Side-chain swaps in a nanobody against a Bacillus RNase H family protein

The target, an RNase H family protein from Bacillus: MSSTLIQNKKQQIPSPSQNIKEQQTKLHSSGVSQKSIIEVYIDESYNMKRKIAGYGLVMIVQNQAYLKDFSAYPYSDVTATHNVGAELMGARRAVELALANGWKHMILYYDYTGIENFATKSWRAKNPQTQEYQDFMQKYMRNINIQFIKVKAHSGNEFNDLADRLAKYATNL

The starting nanobody: QVQLVESGGALVQPGGSLRLSCAASGFPLDGVVMRWYRQAPGKEREWVAGMTKRSSYTSYEDSVKGRFTISRDDARNTVYLQMNSLKPEDTAVYYCNVLDEDDYWGQGTQVTVSS

In silico complex, binder last:
């Protein structure tokens, strides 16, 4: 299963992939096809002391958690997008995982409105990070159909809560 | 210019093994999603295996799990598909696919498993 890379702090933050690999082995199910509808919940976390941003991701097939993923990376207080950048990275990762699995249909549950609006070009991307996200999504959404569903605050959804916990775990490694 | 060149396809007996190669030029492979597809005569091209950036995740179509392995060699900028325990139903043209900024395909390499 997926591992976590800390892009600016190479080899400084160890990956927790061993626990995730065990969990992922339990979550793999046979019979999942390219026609399956895949549901993904993403959430983000920031550790302001350590200046580490991260995302958590839970992928569900047939109402069961199929895959858990997370990543963390250092950020700068001077970047304009640190408050939303991790969720954008989580959305990109969801698409990357779906493409690697040959899946063609995804429901993406998100919190930050830019996840959908940059992807659909309803919002103009003005900085490099959002421009990279918009370009990525515009290209790869030709290969995968994505339904965007904004998560309501305090919904109590267990998969969203799990994505939140994964993000927090990633930023405290 | 981005190019993908598959090689390693051959005629093999059932139960045999092959390793397919996909050599990439014009971009580094460590930043892209790599996939293998195959197309049998008279059928649509179907997904076989995929690998995310930096090989952090691999996945396989059910009928090839445990027999096929996708891997990469960054020094040679090449992706591999190791195919073991080959069956006649694995007979197909195999295509390498890269997704990054654009959707790139190689020309394909023929694998024939004949008893």
């Amino acid at each position: 299963m997926s591992s976590t890379l800390i892009q600016n702090k190479k080899q400084q933050i160890p990956s927790p992939s061993q626990n995730i690999k065990e969990q992922q082995t339990k979550l793999h199910s046979s019979g999942v096809s390219q026609k399956s509808i895949i549901e993904v919940y993403i959430d983000e976390s920031y550790n302001m002391k350590r200046k580490i941003a991260g995302y958590g991701l839970v992928m569900i097939v047939q109402n069961q958690a199929y895959l858990k993923d997370f990543s963390a990376y250092p950020y700068s207080d001077v970047t304009a997008t640190h408050n939303v950048g991790a969720e954008l990275m989580g959305a990109r990762r969801a698409v990357e995982l779906a493409l690697a699995n040959g899946w063609k249909h995804m429901i993406l549950y998100y919190d930050y409105t830019g996840i959908e609006n940059f992807a659909t070009k309803s919002w103009r991307a003005k900085n490099p990070q959002t421009q990279e996200y918009q370009d990525f999504m515009q290209k790869y959404m030709r290969n995968i159909n994505i339904q965007f569903i904004k998560v309501k605050a305090h919904s109590g959804n267990e998969f969203n809560d799990l994505a939140d916990r994964l993000a927090k775990y990633a930023t405290n490694l | 210019q981005v190019q993908l060149v598959e090689s390693g396809g051959a005629l093999v007996q059932p139960g045999g093994s092959l390793r397919l190669s996909c050599a990439a030029s014009g971009f580094p492979l460590d930043g892209v999603v790599m996939r293998w597809y195959r197309q049998a005569p008279g059928k649509e091209r179907e997904w076989v295996a995929g690998m995310t950036k930096r090989s952090s995740y691999t996945s396989y179509e059910d009928s090839v799990k445990g027999r096929f392995t996708i891997s990469r060699d960054d020094a040679r900028n090449t992706v591999y598909l190791q195919m073991n325990s080959l069956k006649p139903e694995d007979t197909a043209v195999y295509y390498c696919n890269v997704l990054d900024e654009d959707d790139y395909w190689g020309q394909g390499t023929q694998v024939t498993v004949s008893s």

Residues are numbered sequentially along each chain, with no antibody scheme. All structures and binding effects here were computed rather than measured, and may be mistaken.

The site centered on the target helix running from R92 to N101, with target Y140 and N143 to one side. At the start, binder V33, W47, T52 and Y57 lay against that helix, binder R35 hydrogen-bonded to its backbone, and the binder's L99 met target L99, Y140 and N143.

The first mutant was S55->D, at a CDR2 serine with no steady hold on the target. In this binder, the swap was predicted to boost binding. The aspartate formed a salt bridge with target R93, the likely source of the gain. The pose also shifted: binder V32 settled against target E96, F136 and Y140, while binder V33 left target E96 and hydrogen bonds to target G31 and Y140 were lost. This became the current lead.

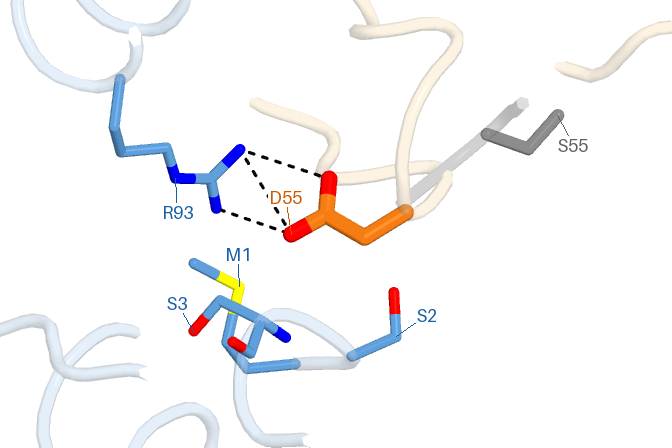
S55->D, with the old side chain in gray, the new one in orange, and target M1, S2, S3 and R93 in blue. These views use one predicted model apiece and draw its polar contacts as dashes; a bond that most other predictions lack is treated as absent in the text.

Next came R54->K/D55->G/S56->R. Binder R54 had paired with target E96, hydrogen-bonded to target Y55 and lain against the like-charged target R93, the partner of binder D55. Binder S56 had no steady contact. The predicted binding call was a large loss. No reliable pose emerged. Removing an acid and adding positive charge near target R93 may have turned attraction into repulsion.

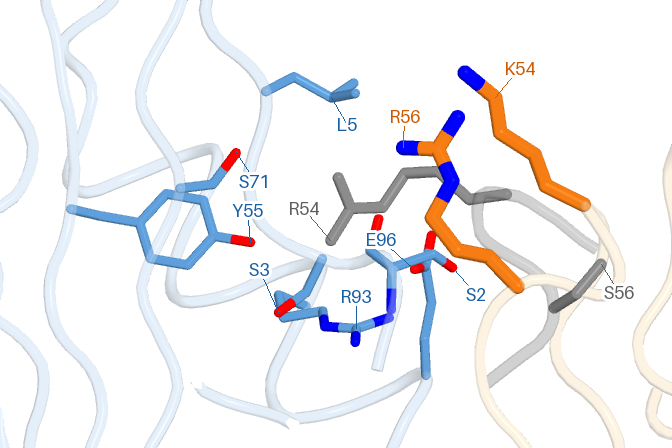
R54->K and S56->R near target Y55, R93 and E96.

In G50->S/D55->N/Y57->W, the glycine had grazed target A100 and the aspartate had bridged to target R93. The tyrosine had covered target Q24, L67, L97 and A100, with hydrogen bonds to Q24 and N101. Binding was expected to be far weaker than the current lead's. The mutant could not be placed with confidence. Lost charge and crowding at binder position 50 were both plausible causes.

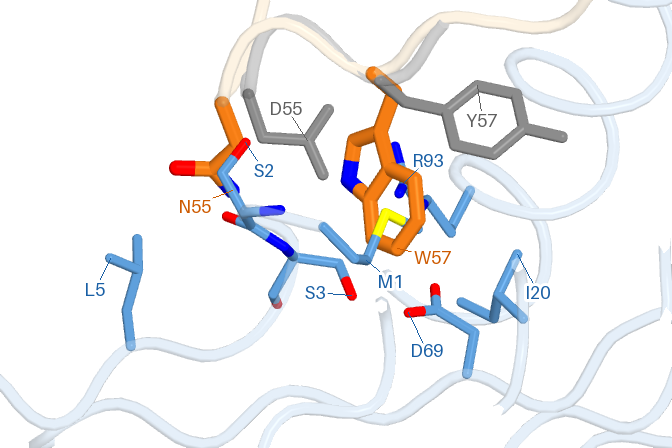
Y57->W and D55->N near target I20, D69 and R93.

D55->S/T58->S/D103->F changed the partner of target R93 and two residues that only brushed target Q24 and N143, respectively. By the model's account, it likely diminished binding sharply. There was no dependable complex to inspect. Losing the salt bridge probably contributed, though the starting nanobody had found a pose with serine there.

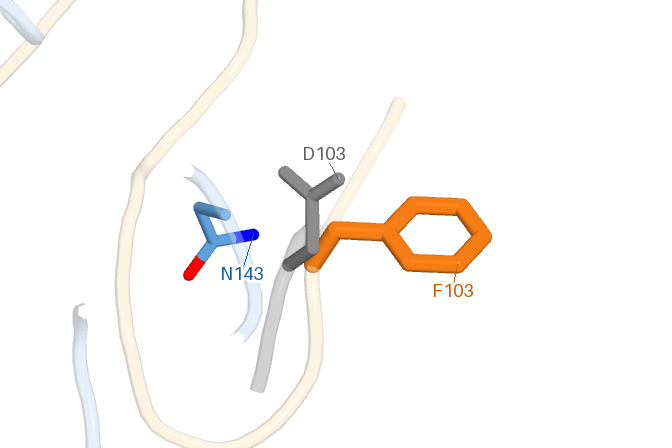
D103->F beside target N143.

G50->Q alone gave a side chain to the glycine that skimmed target A100. The computation gave much weaker binding. No convincing pose remained, suggesting that glutamine had no room so close to the helix.

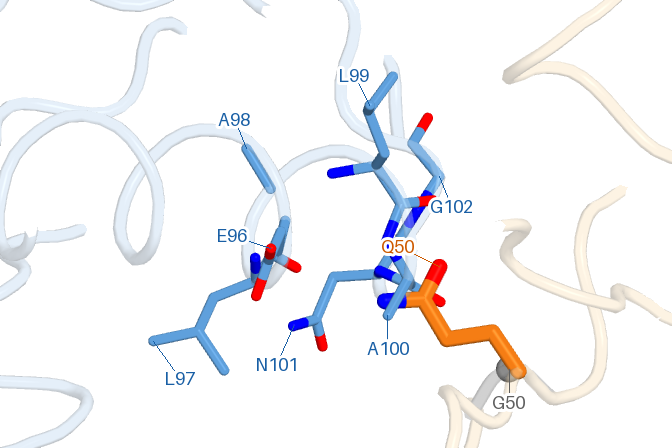
G50->Q against target residues E96 through G102.

V33->E/T52->D/L99->F altered all three CDRs. The valine had rested on target L99 and A100, the threonine on target E96, and the leucine on target L99 and Y140. In this binder, the set greatly reduced predicted binding. The placement was uncertain, but new acids near target E96 could have been repelled, and phenylalanine may have been too bulky.

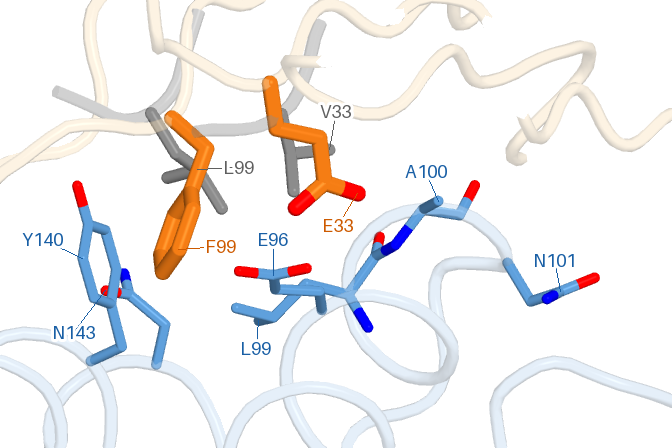
L99->F and V33->E near target E96, L99, A100 and Y140.

T52->I replaced only the threonine lying against target E96. The modelled call was a large gain. Isoleucine kept that contact and also reached target L97 and A100. Binder R54 now leaned on target E96 instead of R93 and lost its hydrogen bond to target Y55. Trading a hydroxyl for a longer hydrocarbon branch probably filled out a hydrophobic patch on the helix. The current lead now carried D55 and I52.

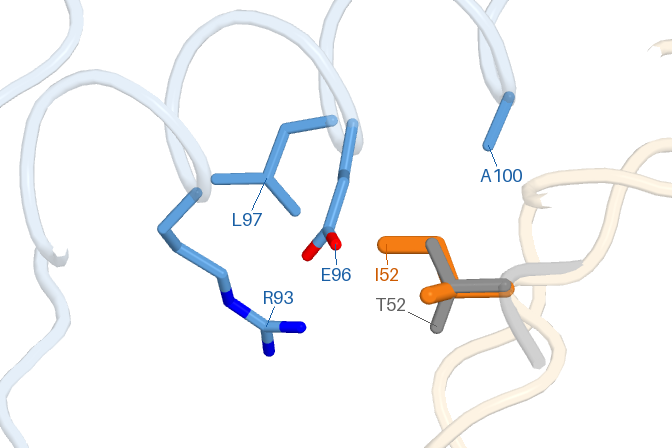
T52->I with target R93, E96, L97 and A100.

In R54->W/Y57->L/D103->I, the arginine had paired with target E96, the tyrosine had covered target L67, L97 and A100 while hydrogen-bonding to N101, and the aspartate had just reached target N143. Expected binding fell far below the current lead's. No trustworthy pose was found, perhaps because a salt bridge and a broad aromatic contact were removed together.

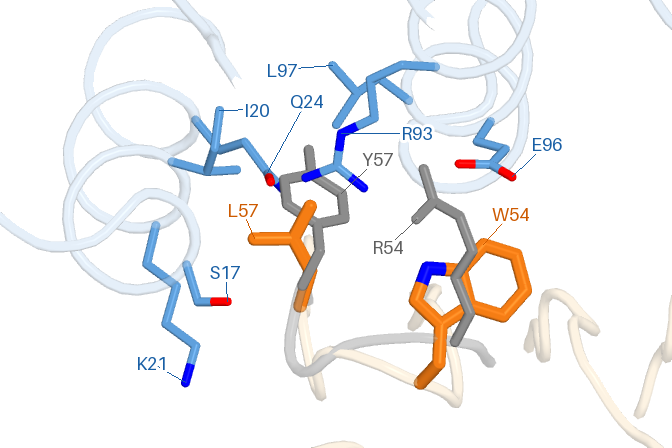
Y57->L and R54->W near target Q24, R93, E96 and L97.

Y57->W was then tried alone, at the same tyrosine over target L67, L97, A100 and N101. According to the model, it likely had little effect on binding. Tryptophan covered the same residues without the hydrogen bond to target N101, so its extra surface may have just offset that loss. Elsewhere, binder E101 met target K139, and binder R54 lay less closely on target E96. The swap was not kept.

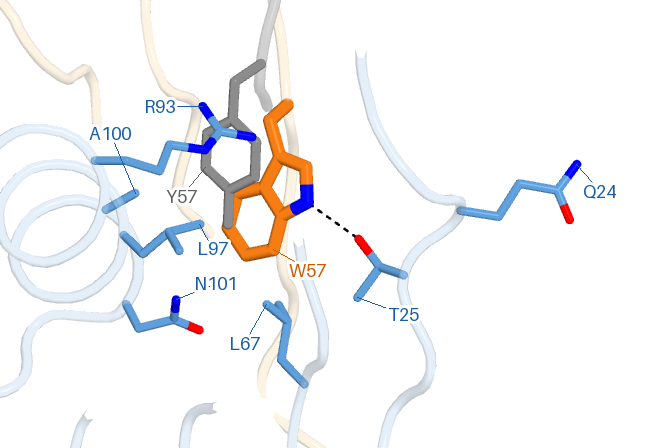
Y57->W among target Q24, L67, L97, A100 and N101.

V32->I/S56->G/Y57->W combined that swap with changes to a valine touching target E96, F136 and Y140 and a serine with no lasting contact. The computed result was tighter binding. Binder I32 kept only the two aromatic partners, G56 made no steady contact, and W57 now extended to target Q24 as well. Binder E101 and R54 changed as in the previous mutant. Since tryptophan alone had been neutral, the gain seemed to need at least one companion swap; glycine may have let the loop settle, but the contacts did not establish this. All three entered the current lead.

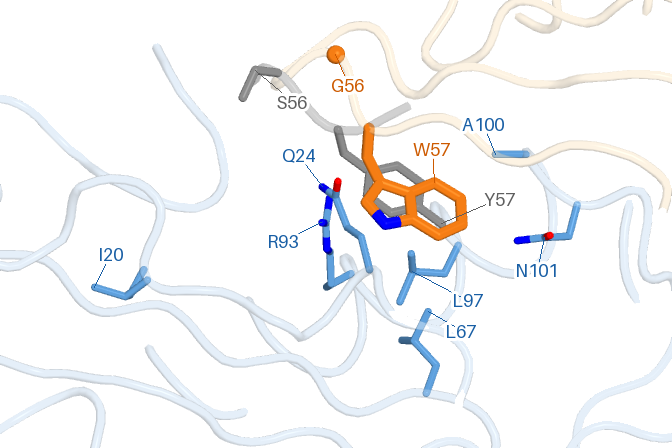
Y57->W and S56->G near target Q24, L67, L97 and N101.

R35->L/I52->S/E101->F followed. The arginine had touched target A100 and hydrogen-bonded to the backbone of target L99, and the isoleucine had covered target E96, L97 and A100. The glutamate had lain along target K139, its own backbone hydrogen-bonded to target R142. In this binder, the swaps were predicted to reduce binding severely. The pose was unresolved. Stripping both hydrophobic packing and a hydrogen bond from the central helix was a plausible cause.

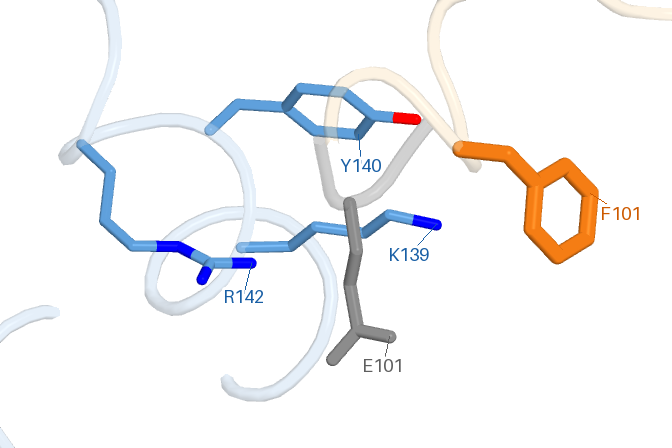
E101->F beside target K139, Y140 and R142.

R54->L/D55->W/E101->Y replaced the salt-bridge partners of target E96 and R93, along with the glutamate at target K139 and R142. The predicted call was a heavy loss. No credible complex formed, which suggested that hydrophobic groups were poor substitutes at these charged edges of the site.

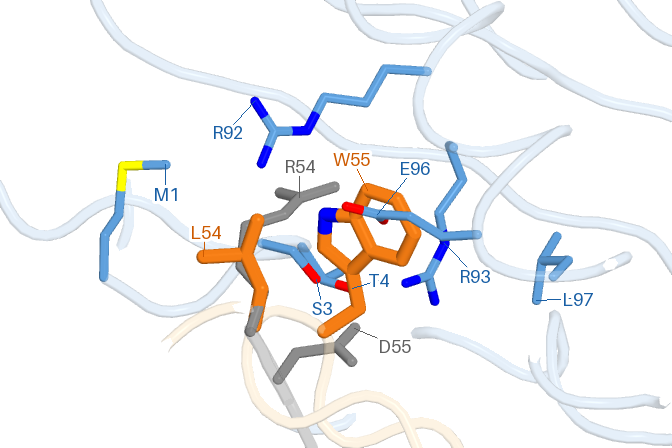
D55->W and R54->L near target R92, R93 and E96.

D102->N neutralized a CDR3 aspartate in marginal contact with target R142. Binding was expected to be on par with the current lead's. Asparagine made no steady contact, so the charge there apparently mattered little. The aspartate stayed.

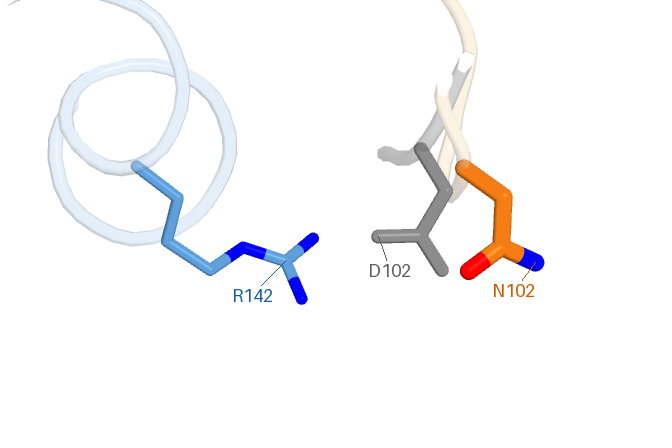
D102->N beside target R142.

G50->A/I52->T/W57->M changed three residues around target A100. The glycine had scarcely met it, the isoleucine had also covered target E96 and L97, and the tryptophan had also touched target Q24, L67, L97 and N101. The model indicated that binding likely dropped steeply. It offered no firm pose. Threonine had already fared worse than isoleucine at this position, and the added methyl and missing ring may have compounded that.

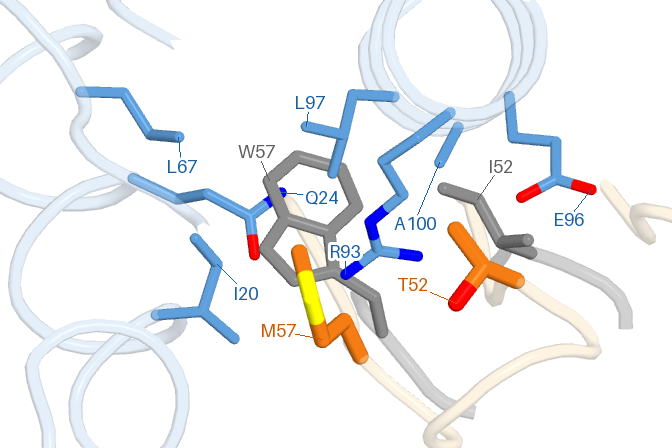
W57->M and I52->T near target L67, E96, L97 and A100.

G50->R put a long, charged side chain on the glycine next to target A100. Computed binding was far weaker. As with glutamine, the nanobody could not be reliably placed, again pointing to a lack of space.

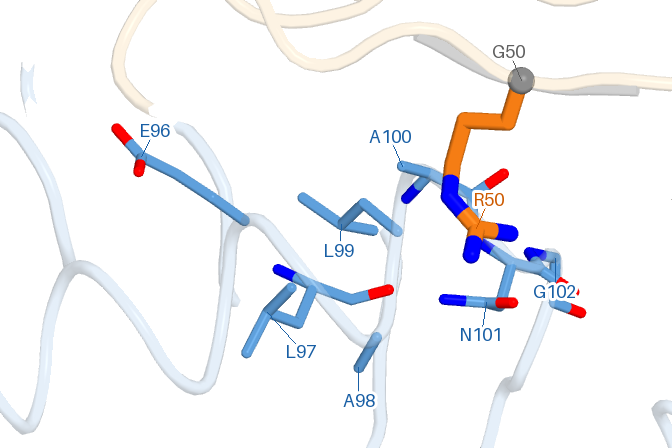
G50->R against target residues E96 through G102.

The best design overall carried V32->I/T52->I/S55->D/S56->G/Y57->W. It had a confidently modelled interface and was predicted to bind far better than the start.

Its sequence: QVQLVESGGALVQPGGSLRLSCAASGFPLDGIVMRWYRQAPGKEREWVAGMIKRDGWTSYEDSVKGRFTISRDDARNTVYLQMNSLKPEDTAVYYCNVLDEDDYWGQGTQVTVSS

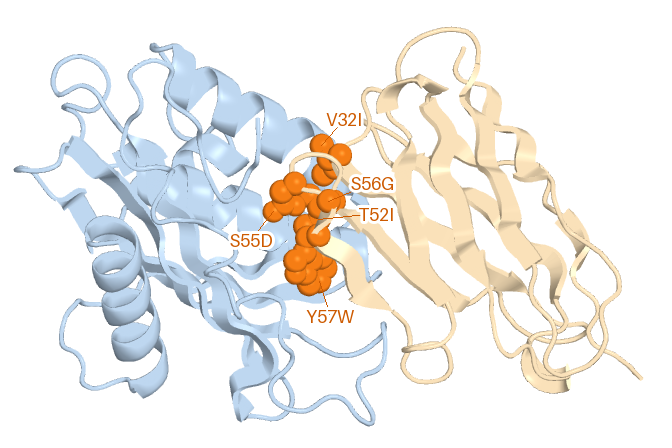
The final complex, with the target in pale blue, the binder in pale orange and the side chains that differ from the start as orange spheres.

The predictions favored hydrophobic cover over target L97, L99 and A100, edged with matching charges. The clearest preferences were isoleucine at binder position 52 and aspartate at 55, facing target R93. A large aromatic suited binder position 57, with tyrosine and tryptophan about equal when compared directly. The favored design also paired binder R54 with target E96, held the helix with binder V33, R35, W47 and S59, and set the aliphatic binder I32 and L99 against target Y140, though none of these was tested alone. The predictions argued for keeping glycine at binder position 50 and avoiding long side chains there. Less directly, from combined swaps, they argued against acids at binder positions 33 and 52, nonaromatic residues at 57, and giving up the salt bridges at 54 and 55.